# Fitting a minibinder to a hemerythrin domain

How does a small protein cover a greasy helical surface while accommodating the charged and polar groups around it? That is the problem at this site on a hemerythrin domain-containing protein from Tistrella, approached here with a 67-residue minibinder. All structures and outcomes are computed predictions, and none has been confirmed by experiment.

Target: MSEIDGLLSMIESRYHPIPIDRLPAIVGLAETVYALCHDHPSHPARLIEALMRLQDLLTARIRTEAGILFPLIRIGGSPVVAEMVARLRIDQGVAAGQLDDIGAMTGGFRPPADASPSWRALYLALAGLADSLAEYDRVMTDRLFPLIGS

Starting binder: PSAESIRAILLGVVEVLEGRDYESVLRTLSEEERAGFRLVYRAVRKHYAGRDPLDVAAYVREVADLI

Co-folded model of the target and the binder:
Amino acid sequence: MSEIDGLLSMIESRYHPIPIDRLPAIVGLAETVYALCHDHPSHPARLIEALMRLQDLLTARIRTEAGILFPLIRIGGSPVVAEMVARLRIDQGVAAGQLDDIGAMTGGFRPPADASPSWRALYLALAGLADSLAEYDRVMTDRLFPLIGS
Amino acid sequence: PSAESIRAILLGVVEVLEGRDYESVLRTLSEEERAGFRLVYRAVRKHYAGRDPLDVAAYVREVADLI
């Protein structure tokens, strides 16, 4: 297995499942917290909407990477790879902006002192998701993109 | 190639997966796009070998719409 094939397989196994496997659970938990706590003055009214936009962005990215980009890289690449990488860099920026917005509306993932256990669990899950997505973007930018000459 | 050329290539792959003749689709693409089309089609056929081509076409169309 070539160095590139190994890196692609690692990304597909380690990072591609994270937002797909975890985001529906996080949205469901956010819905539970809304139902129980939406009257609380610290409750972030637009959090669910922001999570759904993030879910759409990450789903599109992963479909493009796993379905078209990575297969192209495996057969030797082409000028098509460079344009897809350029698009993915734009999408990384948009998704990072959504994560920044989620961080801001949750006070840096810090629940209020009187937060319920489900509220605390939600913010822990959000912080973990943000960390995982930052690591994924670093792997793409610092390891994959340099290997394919972009 | 431009984003428009990438979308044209991907939609061409969709047409072949939906049953259109490969050479007929290739002729609809610019000379510049044809090399990319051949590579993308080969990658898609290899990666999705054994999958229902209509399911693969729907997936590739979704990616084309994102470009």

Each trial alters the incumbent, the best design so far, and is judged against it. Substitutions are always in the binder, and the residues they touch belong to the target.

## Helix 3 and the amino terminus

Trial 1. Ala43 in helix 3 rests against the target's Pro71, Leu72 and Ile75, while Tyr59 in helix 4 lies on Gly67 and hydrogen-bonds to the Arg63 backbone. Is predicted binding lost with p.Ala43Leu + p.Tyr59Phe?

Result: Yes, predicted binding declines. No reliable pose emerges. Leucine may crowd the site and phenylalanine lacks the bonding hydroxyl, but their effects cannot be separated.

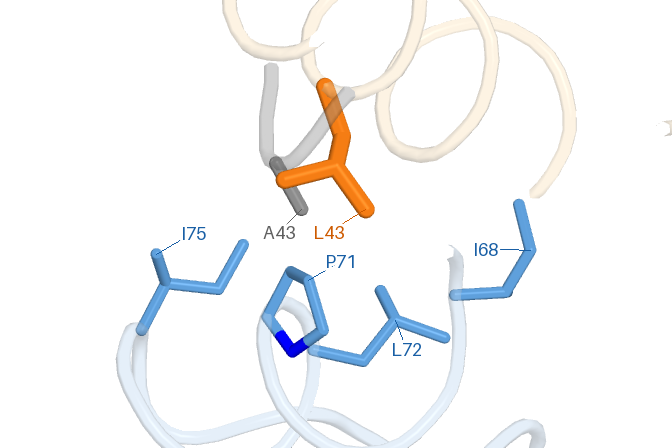
The p.Ala43Leu site beside target Ile68, Pro71, Leu72 and Ile75, with the old side chain gray, the new one orange and target residues blue. Here and below, any dashes link polar atoms that lie close in one sampled model; some don't hold up in repeat predictions, and the text doesn't count them.

Trial 2. Lys46 in helix 3 only grazes the target's Ile75. Is modelled binding preserved, improved or reduced following p.Lys46Arg?

Result: Preserved. Arginine keeps both the positive charge and the marginal contact, which probably explains the tie. The incumbent stays.

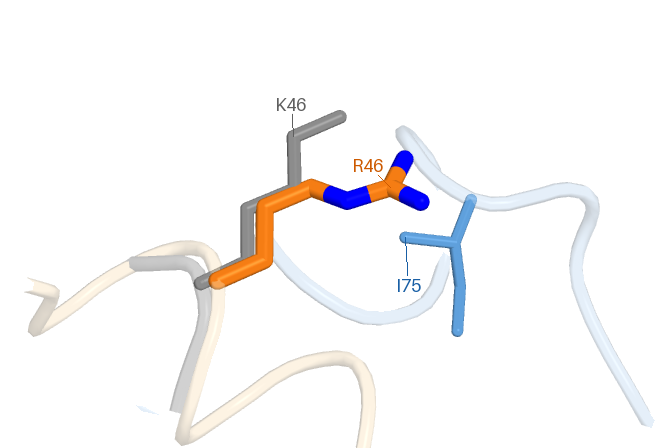
The p.Lys46Arg site beside target Ile75.

Trial 3. Pro1, at the binder's tip, touches the target's Pro79 and Val80, and Leu39 in helix 3 leans on Ser78. Is p.Pro1Met + p.Leu39Gln an improvement over the incumbent in predicted binding?

Result: Yes, an improvement, and both substitutions carry forward. Met1 meets Val80 and Glu83, bonding to the latter through its own backbone, where proline has more restricted geometry. Gln39 adds a hydrogen bond to Ser78. Either could account for the gain.

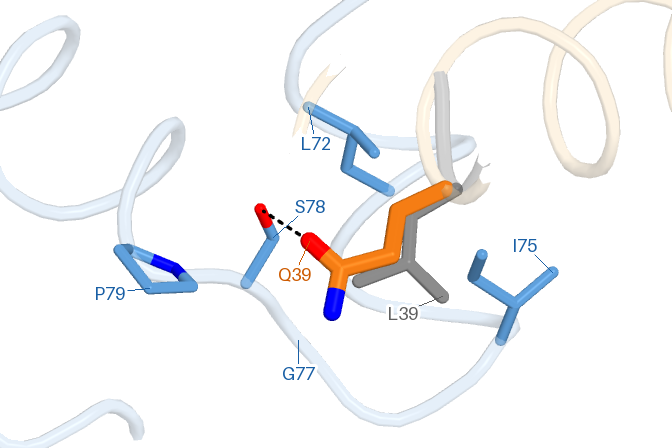
The p.Leu39Gln site beside target Leu72, Ile75 and the Gly77 to Pro79 stretch.

## Helix 4 and the tail

Trial 4. Glu62 in helix 4 forms a salt bridge with the target's Arg63. How would you classify the computed effect of p.Glu62Met on affinity: enhancing, neutral or detrimental?

Result: Detrimental. Methionine still lies against Arg63, but nonpolar contact apparently cannot replace the pairing of opposite charges.

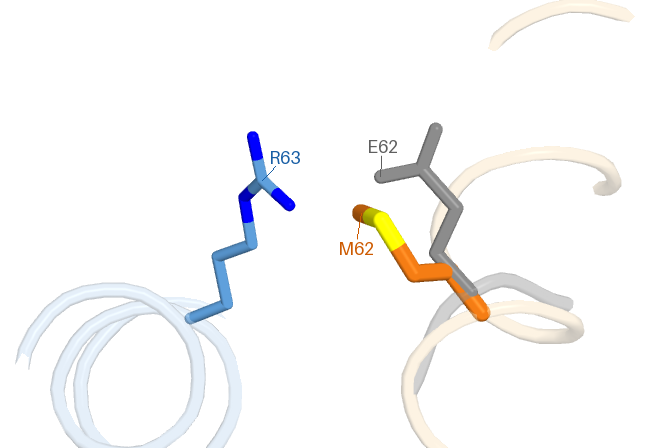
The p.Glu62Met site beside target Arg63.

Trial 5. Val60 in helix 4 touches the target's Ile68, near the bridge from Glu62 to Arg63. Is the predicted effect of p.Val60Lys + p.Glu62Trp on affinity positive, negative or null?

Result: Strongly negative. The binder adopts another pose, with Trp62 against Thr64, Ile68, Met84 and Arg87, and Lys60 without a stable partner. Putting a charge at a greasy contact and removing the salt bridge may both contribute.

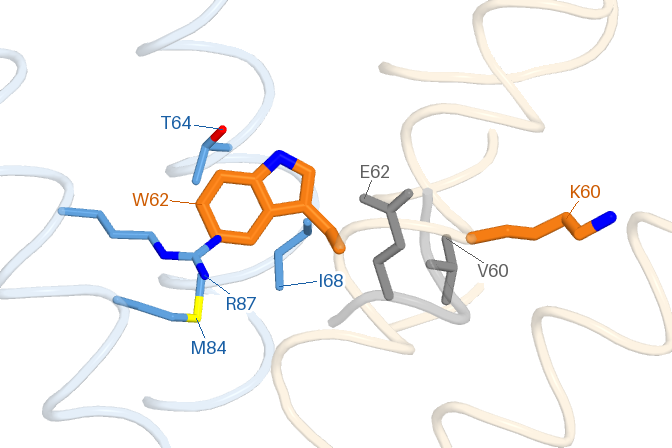
The p.Val60Lys + p.Glu62Trp sites, with the old binder overlaid on the new pose, near target Thr64, Ile68, Met84 and Arg87.

Trial 6. Leu66 at the end of helix 4 touches the target's Ala60, and the terminal Ile67 touches Arg87. Should p.Leu66Val + p.Ile67Met go into an affinity-maturation round?

Result: Yes; the pair is predicted to boost binding and joins the incumbent. Both positions keep their partners, so the contacts do not explain the gain.

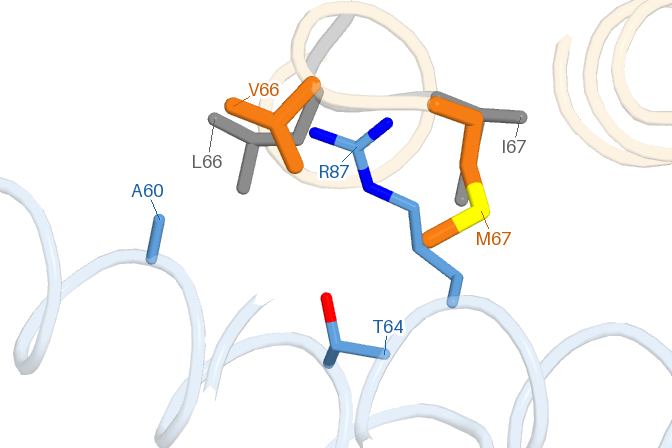
The p.Leu66Val + p.Ile67Met sites beside target Ala60, Thr64 and Arg87.

## Helix 3 and its neighbours

Trial 7. Gln39 hydrogen-bonds to the target's Ser78, and Lys46 brushes Ile75. Is predicted binding lost with p.Gln39Leu + p.Lys46Met?

Result: Yes, predicted binding declines. Met46 and the binder's Arg42 now settle on Ile75, but Leu39 only skims the surface around Ser78. Together with trial 3, this suggests that the glutamine's hydrogen bond is useful, though neither trial isolates it.

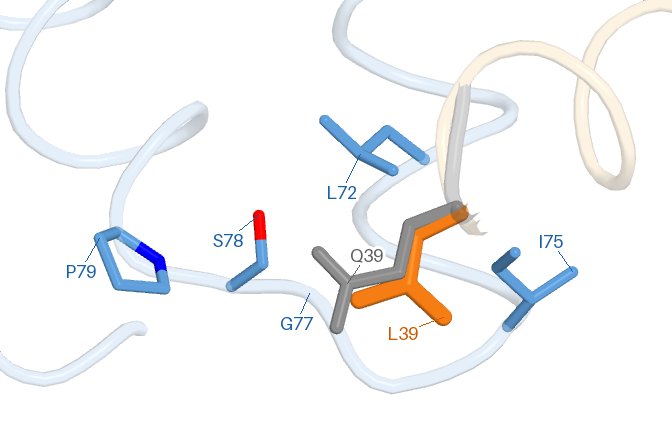
The p.Gln39Leu site beside target Leu72, Ile75, Gly77, Ser78 and Pro79.

Trial 8. Val40 in helix 3 sits against the target's Leu72 and Val80, while Val66 touches Ala60. Is modelled binding preserved, improved or reduced following p.Val40Phe + p.Val66Asn?

Result: Greatly reduced, with no dependable pose. The aromatic ring may be too large for its space, and asparagine may be too polar for a contact with alanine.

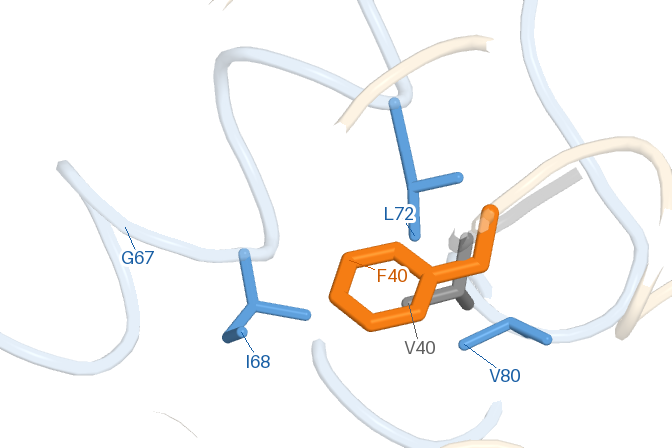
The p.Val40Phe site beside target Gly67, Ile68, Leu72 and Val80.

Trial 9. Leu10 in helix 1 reaches the target's Ile68, and Ala43 faces Pro71, Leu72 and Ile75. Is p.Leu10Gly + p.Ala43Val an improvement over the incumbent in predicted binding?

Result: No, it is a large step backward. Gly10 makes no lasting contact. Val43 keeps alanine's partners, but the surroundings shift: the binder's Val44 meets Ile68, His47 moves from Pro71 to Ala66 and Gly67, Met1 leaves Val80 and Tyr59 leaves Gly67. A cavity at position 10, crowding at 43, or both could be responsible.

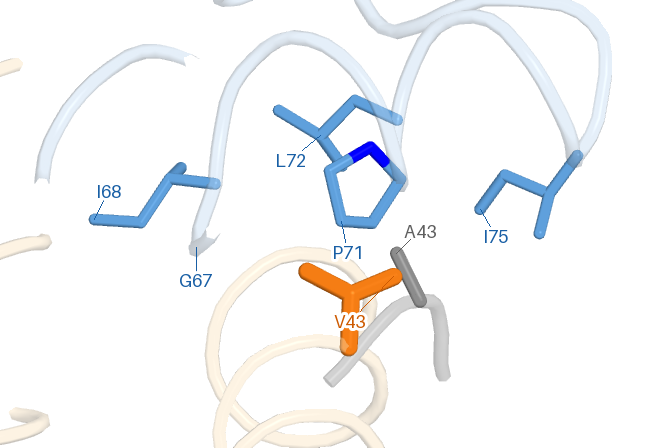
The p.Ala43Val site beside target Gly67, Ile68, Pro71, Leu72 and Ile75.

Trial 10. The incumbent retains Ala43 against the target's Pro71, Leu72 and Ile75. Is the computed effect of p.Ala43Ile on affinity enhancing, neutral or detrimental?

Result: Severely detrimental. Ile43 additionally reaches Ile68, but the binder's Val60 loses that same partner. Here the substitution acts alone, and extra bulk probably props the helices apart, a reading that also fits the leucine and valine variants.

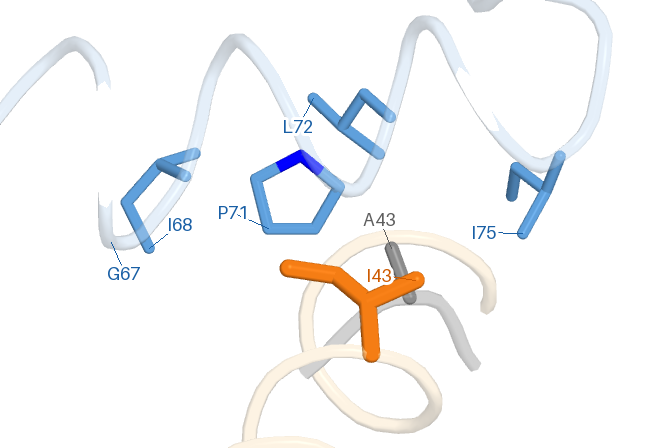
The p.Ala43Ile site beside target Gly67, Ile68, Pro71, Leu72 and Ile75.

## The middle of helix 4

Trial 11. Val63 nestles against the target's Arg63, Thr64 and Ile68. Is the predicted effect of p.Val63His on affinity positive, negative or null?

Result: Strongly negative. Histidine keeps those partners, yet the binder's Val60 comes away from Ile68. A larger, more polar ring seems to disturb the neighbouring fit.

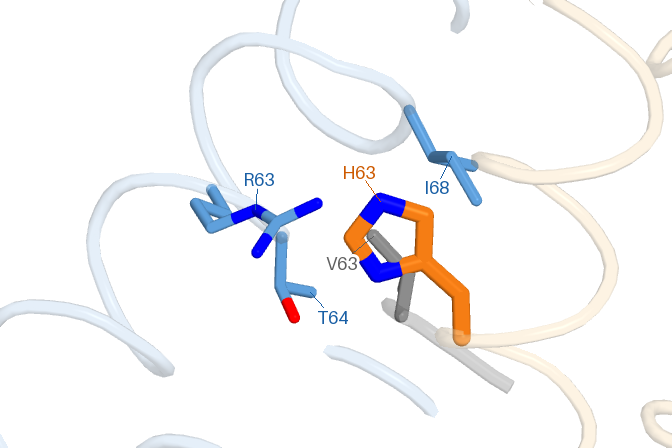
The p.Val63His site beside target Arg63, Thr64 and Ile68.

Trial 12. Glu62 pairs with the target's Arg63, and Val63 covers Arg63, Thr64 and Ile68. Should p.Glu62Ala + p.Val63Gly go into an affinity-maturation round?

Result: No; the pair is predicted to undermine binding badly, and the pose becomes uncertain. It removes a charge and a nonpolar contact together, and glycine may also loosen the helix.

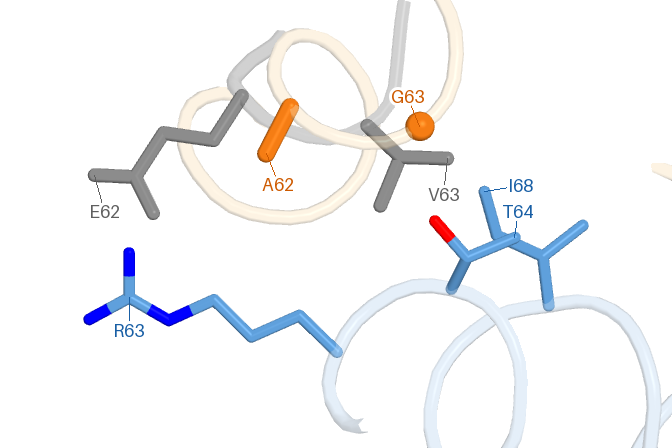
The p.Glu62Ala + p.Val63Gly sites beside target Arg63, Thr64 and Ile68.

## Across helices 1, 3 and 4

Trial 13. Ile6 in helix 1 touches the target's Val80 and Glu83. Is predicted binding lost with p.Ile6Val?

Result: No, predicted binding gains, and Val6 enters the incumbent. It keeps both partners, while the binder's Glu62 packs against Arg63, Met67 reaches Glu83 and Val66 leaves Ala60. Shedding a methylene group may let the binder seat itself a little differently.

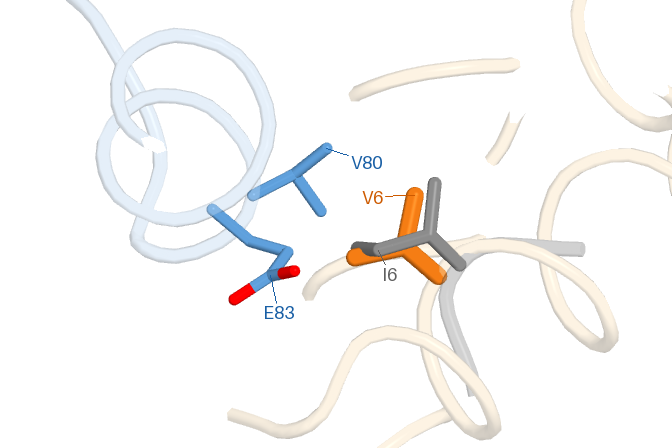
The p.Ile6Val site beside target Val80 and Glu83.

Trial 14. Arg42 in helix 3 makes only glancing contact with the target's Ile75. Is modelled binding preserved, improved or reduced following p.Arg42Ile?

Result: Preserved, so the incumbent keeps arginine. Isoleucine lies more fully against Ile75, but extra nonpolar contact at this edge appears to add little.

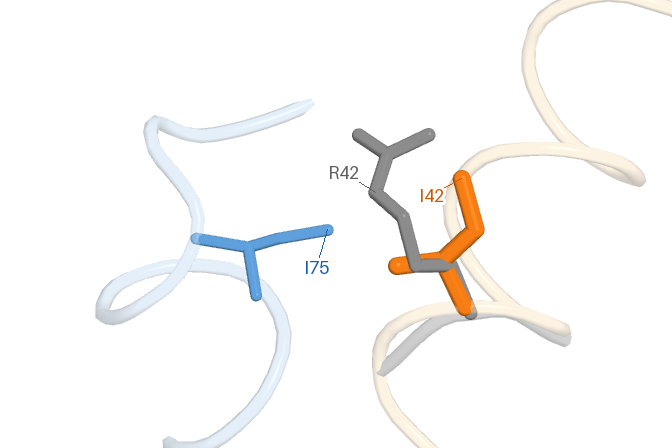
The p.Arg42Ile site beside target Ile75.

Trial 15. Val63 still occupies its place against the target's Arg63, Thr64 and Ile68. Is p.Val63Met an improvement over the incumbent in predicted binding?

Result: No, it is a major step backward. Met63 keeps those contacts, but the binder's Tyr59 loses its packing against Arg63 and Gly67, and Val60 loses Ile68. Since methionine is nonpolar, size and shape look like the problem it shares with histidine.

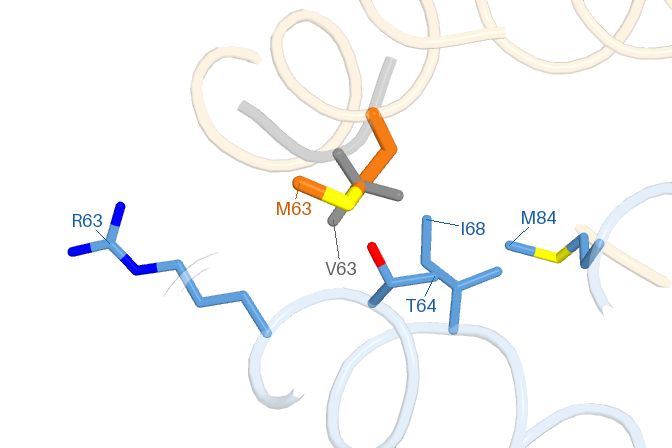
The p.Val63Met site beside target Arg63, Thr64, Ile68 and Met84.

Trial 16. Ile9 in helix 1 just brushes the target's Val80, while Val40 rests on Leu72 and Val80. Is the computed effect of p.Ile9Val + p.Val40Gly on affinity enhancing, neutral or detrimental?

Result: Detrimental. Val9 closes onto Val80, but Gly40 scarcely reaches Leu72. The binder's Leu10 also leaves Ile68, and Gln39 loses its bond to Ser78. A gap at position 40 is a plausible cause, though it is not tested alone.

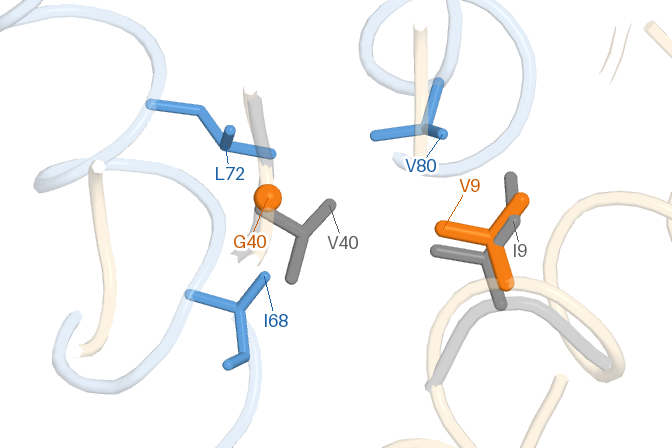
The p.Ile9Val + p.Val40Gly sites beside target Ile68, Leu72 and Val80.

Trial 17. Tyr48 in helix 3 hydrogen-bonds to the target's Gly67 backbone in the starting design, but simply lies against Gly67 in the incumbent. Is the predicted effect of p.Tyr48Phe on affinity positive, negative or null?

Result: Positive, and the substitution is kept. Phe48 stays on Gly67, while the binder's Tyr59 gains hydrogen bonds to the backbone of Arg63 and Gly67. Removing one hydroxyl may free that backbone to engage the other tyrosine.

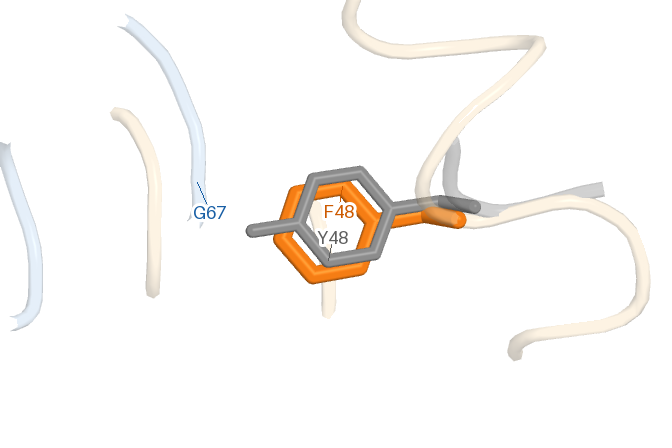
The p.Tyr48Phe site beside target Gly67.

## What the target wants

The best design carries p.Pro1Met + p.Ile6Val + p.Leu39Gln + p.Tyr48Phe + p.Leu66Val + p.Ile67Met. Its predicted binding is far better than the starting binder's, and its interface is modelled with confidence.

Final binder: MSAESVRAILLGVVEVLEGRDYESVLRTLSEEERAGFRQVYRAVRKHFAGRDPLDVAAYVREVADVM

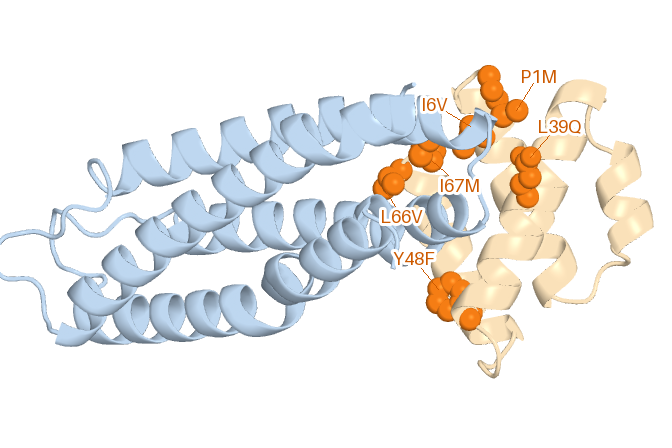
The final complex, with the target pale blue, the binder pale orange and side chains that differ from the start as orange spheres.

The predictions favor compact nonpolar side chains at the centre: binder Ala43 against target Pro71, Leu72 and Ile75, and binder Val63 against target Arg63, Thr64 and Ile68. Valine at position 6 suits the target's Val80 and Glu83. The binder's Leu10 and Val60 on Ile68, and Val40 on Leu72 and Val80, also look worth keeping, although they are changed only in paired trials.

Around that core, the predictions favor phenylalanine at 48 over the target's Gly67, with binder Tyr59 bonding to the nearby backbone. Glutamate is preferred at 62 beside target Arg63, even though the final model shows packing there without a salt bridge. Glutamine at 39 suits target Ser78, and Met1, Val66 and Met67 accompany predicted gains without earning individual credit. Positions 42 and 46 tolerate the single changes tried.

The predictions argue against enlarging positions 43 or 63, removing the charge at 62, or cutting core side chains back to glycine. Added contact appears to help little when it displaces a neighbour from the target's Ile68.